The target is a SWIM-type domain-containing protein, or possibly one domain of it. Its binding site is a set of strands and adjoining loops, where hydrophobic side chains lie among charged ones.

Target sequence: MKPILNTEDIKKLKIDERLIECSCGKVNYYRFLCFHPRNTNYVILLNHCEEPERFYVQHLIDRFYIDYTTRDIITYRRDYAIKKLKEFEQALSELGDKDEL

Starting nanobody (VHH): EVQLVESGGGLVKPGGSLRLSCAASGFTFSRWSMAWFRQAPGKEREFVSAINSGGGTLYADSVKGRFTISRDNAKNSLYLQMNSLRAEDTAVYYCAALAKGDGDEDLEDDVIYWGQGTLVTVSS

Here is the predicted structure of the unmutated complex.
């Protein structure tokens, strides 16, 4: 999958081009509709229910991806789960011999 | 191509009624929030009423109790029933399709598609 890195990547999007937002282990699915007709600092995406949502263009940068596959989605979810497991193991290690009470 | 075409405007006496219609095409009407705005001569365009995809409604205080917004998803149509019309209701009425934004107070910033407008004149 390819990240959206800048506004030029957004300008290249075609109507109905598929995007994902990857955040906090969740994958949200969108389709590109257009830039906001009066304020190009915003884009309009359709969610998985075909409902329109307005996004600030900077919100897409390093958070939205194109040209994704099922493998990319599973890989993202797996990598997030590994990260969370390491965080829990570190937290338990920091408690030492005492209970957290 | 997205189109919003208003109809039902006209001349009416104070205390009268009109029903506005908006025919929508080129998008999945049932999934969009829809609204009516109006612009009186020499004034800024103002919010009148909105209806979300689930049928929830919102009204400007100036029209609450007199105007009723509705939608027919099977006909891709939005309606505004206007009762107890007053001279101050004279305006061009616009159909609008909305995309939800975060925390904005100005509903006009949520408008993505505008209709061309239909004139309502309330005069003695």
């Amino acid at each position: 999958m390819k990240p959206i890195l800048n506004t030029e990547d957004i300008k290249k999007l075609k109507i109905d081009e598929r995007l994902i937002e990857c955040s906090c282990g969740k994958v949200n699915y969108y389709r590109f509709l257009c830039f906001h007709p009066r304020n190009t600092n915003y884009v309009i995406l359709l969610n998985h229910c075909e409902e329109p949502e307005r996004f600030y263009v900077q919100h897409l940068i390093d958070r939205f991806y194109i040209d994704y596959t099922t493998r990319d989605i599973i890989t993202y979810r797996r990598d997030y789960a590994i990260k969370k497991l390491k965080e829990f193991e570190q937290a338990l290690s920091e408690l030492g011999d005492k209970d957290e009470l | 191509e997205v189109q919003l075409v208003e109809s039902g405007g006209g001349l009416v006496k104070p205390g009268g009624s009109l029903r506005l219609s908006c025919a929508a095409s080129g998008f999945t009407f049932s999934r969009w929030s829809m609204a009516w705005f109006r612009q009186a001569p020499g004034k800024e365009r103002e919010f009148v009423s909105a209806i979300n995809s689930g049928g929830g409604t919102l009204y400007a205080d100036s029209v609450k109790g007199r105007f009723t917004i509705s939608r027919d998803n099977a006909k891709n149509s939005l309606y505004l029933q206007m009762n107890s019309l007053r001279a101050e209701d004279t305006a061009v009425y616009y159909c609008a399709a909305l995309a939800k934004g975060d925390g904005d107070e100005d509903l006009e910033d949520d408008v993505i598609y505008w209709g061309q407008g239909t004139l309502v004149t309330v005069s003695s």

Numbering is sequential along each chain, not by an antibody scheme. In the starting binder's CDR1, R31 lies against target E50 and E51, and W32 against L33 and P52. In CDR3, A99 and I112 meet target I44, K100 pairs its backbone with that of R54, and D104 and D110 form salt bridges with R54.

Structures and outcomes alike come from comparing computed models, not from measurement. Each variant is built on the best design so far, called the reference, and its mutations are dropped unless it takes that place.

What does D102R, in CDR3, do to the starting design?

Result: The modelled interface improves. D102 only grazes target R54, whereas arginine forms a salt bridge with E21, hydrogen-bonds to Y30 and rests on F55. These gains apparently outweigh the nearby positive charge of target R63 and a lost hydrogen bond from binder T28 to E50. This variant becomes the reference.

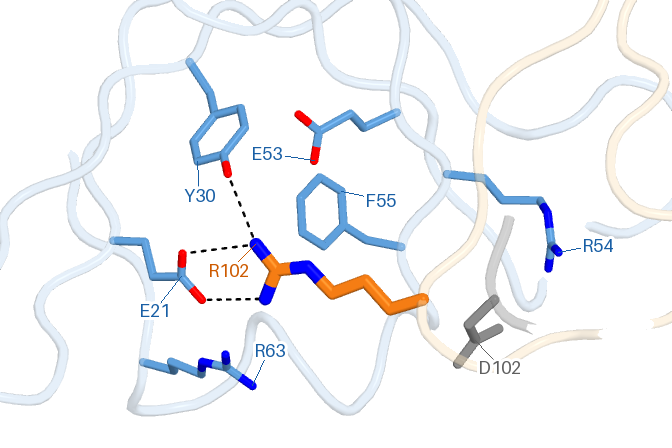
Close-up of D102R, with the old side chain gray, the new one orange and target residues, including E21, Y30, F55 and R63, blue. Here and below, any dashes link polar atoms that lie close in one sampled model; the text counts only contacts that most of the models share.

How do the CDR3 mutations D104S and Y113H fare together?

Result: The pair is computed to be unfavorable. Serine gives up the salt bridge and packing with target R54, while histidine loses the tyrosine's faint contact with L33 and C34. The lost charge seems the likelier cause, but neither mutation is tested alone.

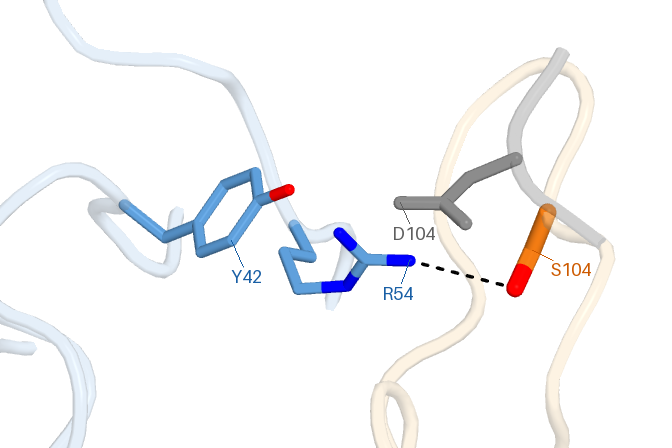
D104S beside target Y42 and R54.

What follows from combining L98R and V111I in CDR3?

Result: This variant is a poorer predicted binder. Position 98 hardly reaches target P52 either way, and position 111 keeps its backbone hydrogen bond to R38 but loses that to H36. Either an unpartnered charge or added bulk might shift the loop.

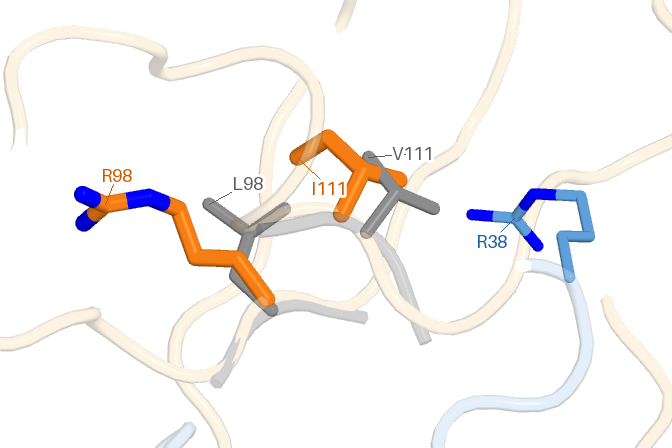
V111I and L98R, with target R38.

What if CDR3 carries R102L and E108D?

Result: The modelled interface deteriorates. Leucine settles on target R54 and Y56, but cannot replace the arginine's polar bonds to E21 and Y30. That loss plausibly outweighs a new backbone hydrogen bond from D108 to target R38, though binder R31 also loses its packing.

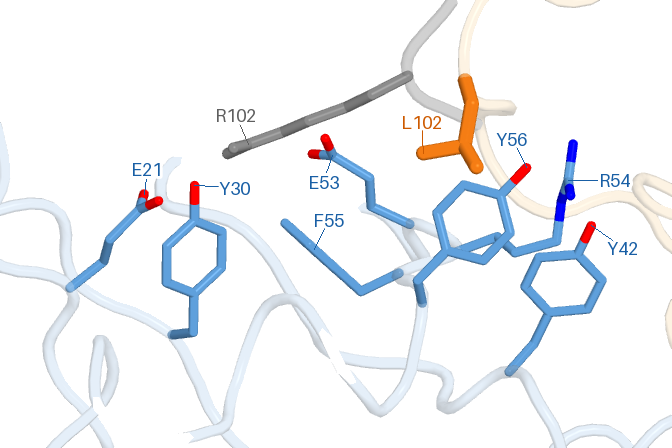
R102L among target E21, Y30, R54, F55 and Y56.

How does the design respond to W32M in CDR1?

Result: The mutation is predicted to be severely damaging, and the binder can no longer be placed reliably. A flexible methionine probably cannot reproduce the broad, flat surface that tryptophan lays against target L33 and P52.

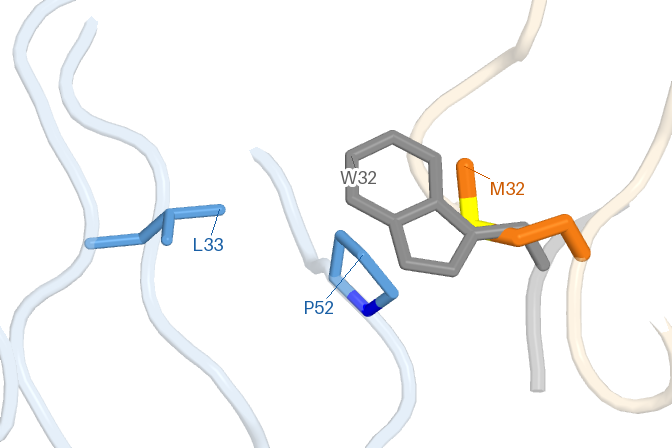
W32M with target L33 and P52.

What is the effect of I112F in CDR3?

Result: It is computed to be highly unfavorable. I112 nestles against target H36, P37 and I44, with a backbone hydrogen bond to R38. With phenylalanine no dependable binding arrangement emerges, which suggests that the ring fits this space poorly despite being hydrophobic.

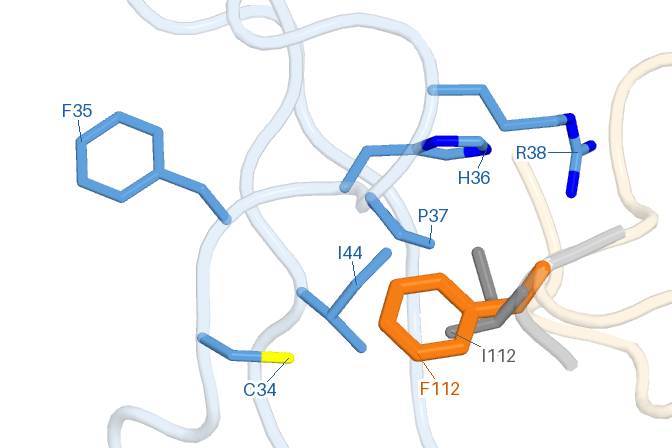
I112F amid target H36, P37, R38 and I44.

How does R31L, in CDR1, compare with the reference?

Result: It gives a poorer predicted binder. Leucine contacts target L46 in place of E50 and E51, and binder D109 loses its backbone hydrogen bond to H36. The acidic patch may prefer a positive neighbor.

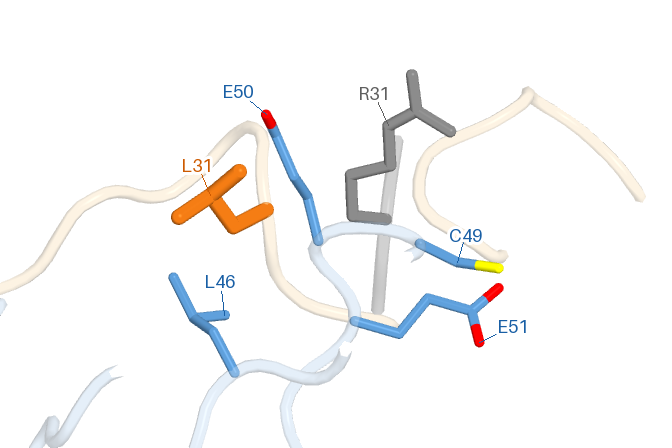
R31L near target L46, C49, E50 and E51.

What happens when W32L in CDR1 accompanies L98K in CDR3?

Result: The modelled interface deteriorates sharply, leaving the binder's position uncertain. Losing the tryptophan's packing on target L33 and P52 could suffice, judging by W32M, but the lysine may contribute.

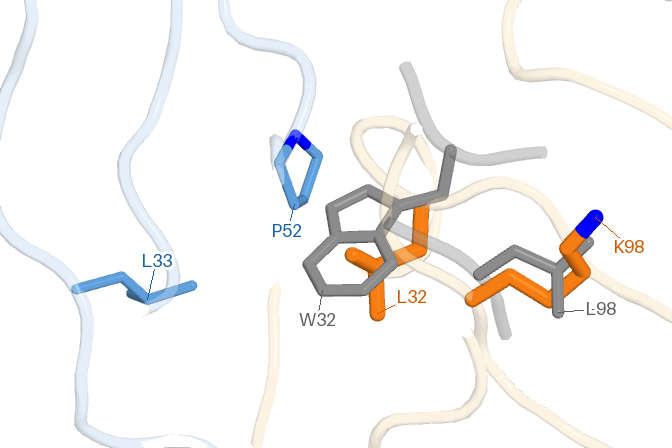
W32L and L98K, with target L33 and P52.

What comes of pairing D104G with D110N in CDR3?

Result: Together they are predicted to be damaging. Both aspartates pair with target R54 in the reference; glycine makes no lasting contact, and asparagine offers only a hydrogen bond. Binder V111 also loses its backbone bond to H36. R54 appears to favor an acidic partner, though the two effects cannot be separated.

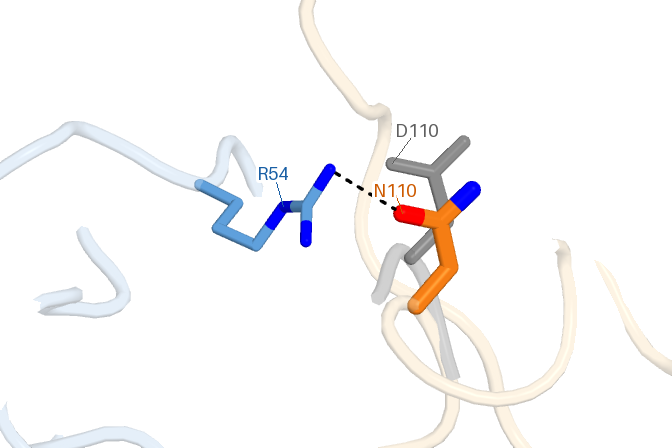
D110N next to target R54.

How does R31Y fare in CDR1?

Result: Tyrosine is computed to be unfavorable. It lies against target L46, E50 and P52 but leaves E51, and binder W32 loses contact with L33. As with leucine, new hydrophobic contact seems not to repay the missing positive charge.

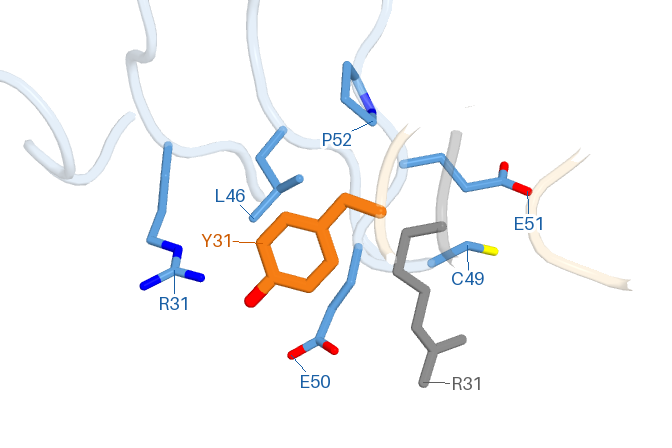
Binder mutation R31Y with target L46, E50, E51 and P52.

What does D109L do in CDR3?

Result: It is predicted to be advantageous. The backbone hydrogen bonds to target H36 and R54 persist, and leucine adds packing on H36 and Y42. The aspartate forms no salt bridge, so a nonpolar side chain against these rings probably gains contact at little cost. D109L joins D102R in the reference.

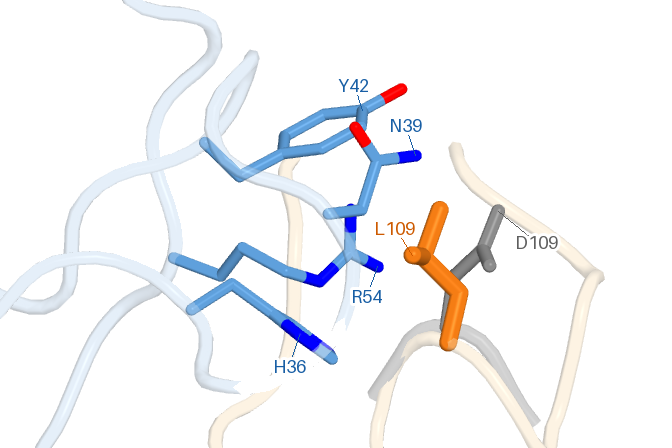
D109L with target H36, N39, Y42 and R54.

What does L109Y do at the same position?

Result: The variant is a far poorer predicted binder. Tyrosine keeps neither the leucine's packing nor its backbone hydrogen bonds, and binder V111 loses its bond to target H36. The larger, rigid side chain may prevent the loop from seating.

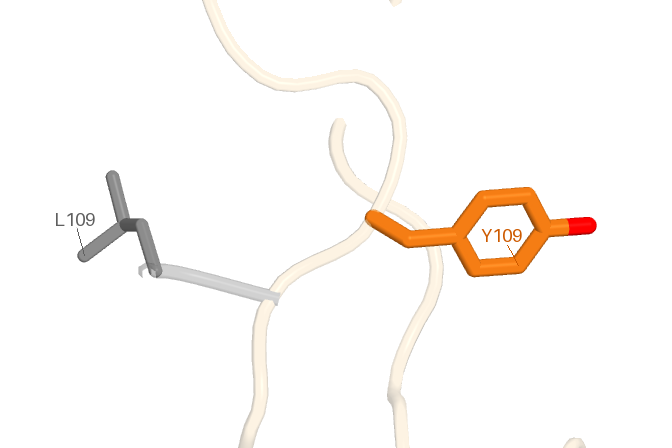
L109Y, with the earlier binder laid onto the new pose.

How do W32L in CDR1 and D104Q in CDR3 behave together?

Result: They are computed to be strongly unfavorable, and the complex has no trustworthy geometry. D104 has no persistent target contact in the current reference, so suspicion falls on removing tryptophan from target L33 and P52, although this pair does not isolate it.

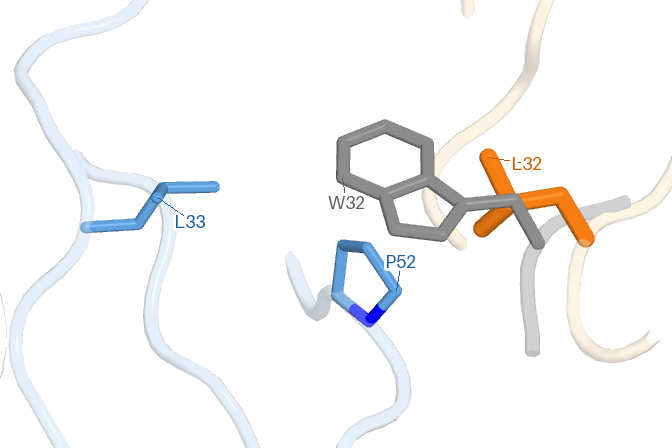
W32L beside target L33 and P52.

What is the outcome of W32Y in CDR1?

Result: The modelled interface deteriorates greatly, with no reliable placement of the binder. An aromatic ring alone seems insufficient; target L33 and P52 probably call for the size and shape of tryptophan's fused rings.

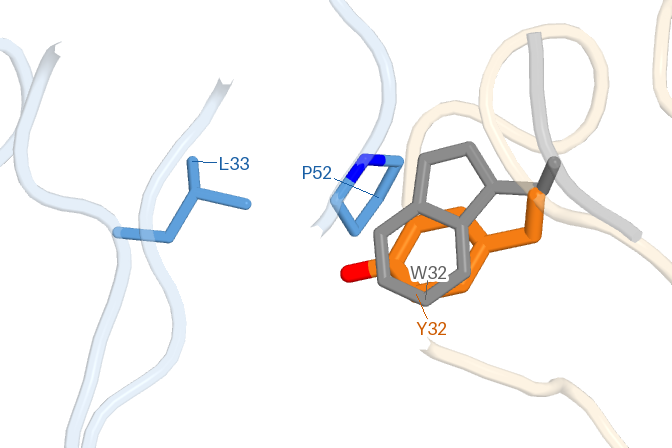
W32Y alongside target L33 and P52.

What happens with R31K in CDR1 plus D104E in CDR3?

Result: The combination is a better predicted binder. Lysine stays against target E50, gives up packing on E51 and hydrogen-bonds to the backbone of C49. E104 merely brushes target R54, while binder E108 gains a backbone hydrogen bond to R38. Both mutations preserve charge and alter reach, and neither can be credited alone. Both enter the reference.

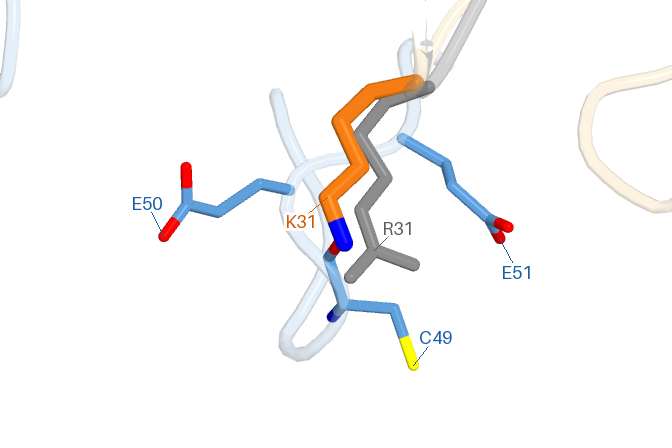
R31K with target C49, E50 and E51.

How does V111E, in CDR3, affect the design?

Result: It is predicted to be very damaging, and the binding mode becomes uncertain. V111 holds target H36 and R38 through backbone hydrogen bonds, which glutamate could also make, so the contacts do not explain the outcome. Valine may help set the loop's shape.

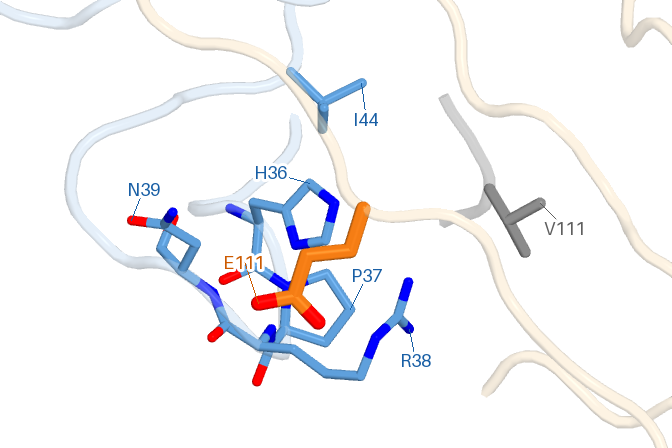
V111E laid onto the earlier design's pose, with target H36, P37, R38, N39 and I44.

The best design overall carries R31K, D102R, D104E and D109L. It is a far better predicted binder than the start, although confidence in its modelled interface is only moderate.

Final sequence: EVQLVESGGGLVKPGGSLRLSCAASGFTFSKWSMAWFRQAPGKEREFVSAINSGGGTLYADSVKGRFTISRDNAKNSLYLQMNSLRAEDTAVYYCAALAKGRGEEDLELDVIYWGQGTLVTVSS

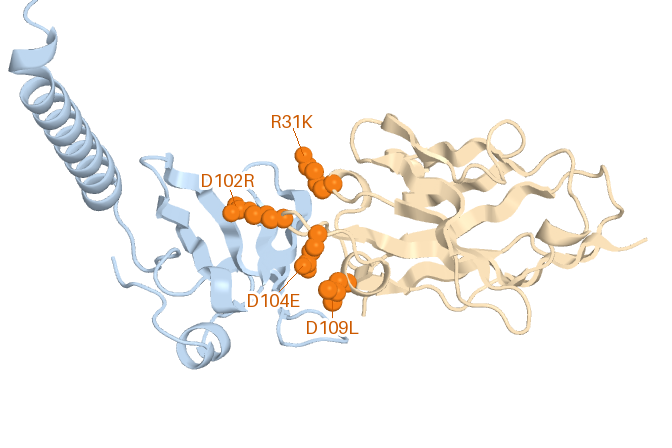
The whole final complex, with the target pale blue, the binder pale orange and side chains that differ from the start as orange spheres.

For this target, the predictions favor a binder with closely fitted hydrophobic side chains: tryptophan at 32 against target L33 and P52, isoleucine at 112 against P37 and I44, and leucine at 109 against Y42. Around these they favor complementary charges: arginine at 102 for target E21 and Y30, a positive residue at 31 beside E50 and, on the weaker evidence of paired mutations, acidic residues at 110 and 104 near R54. The CDR3 backbone also carries the modelled interface, through hydrogen bonds to target H36, R38 and R54, with valine the preferred residue of those tried at 111. The predictions argue against replacing binder W32, putting aromatic rings at 109 or 112, placing glutamate at 111, or trading the charged residues at 31, 102 and 110 for neutral ones.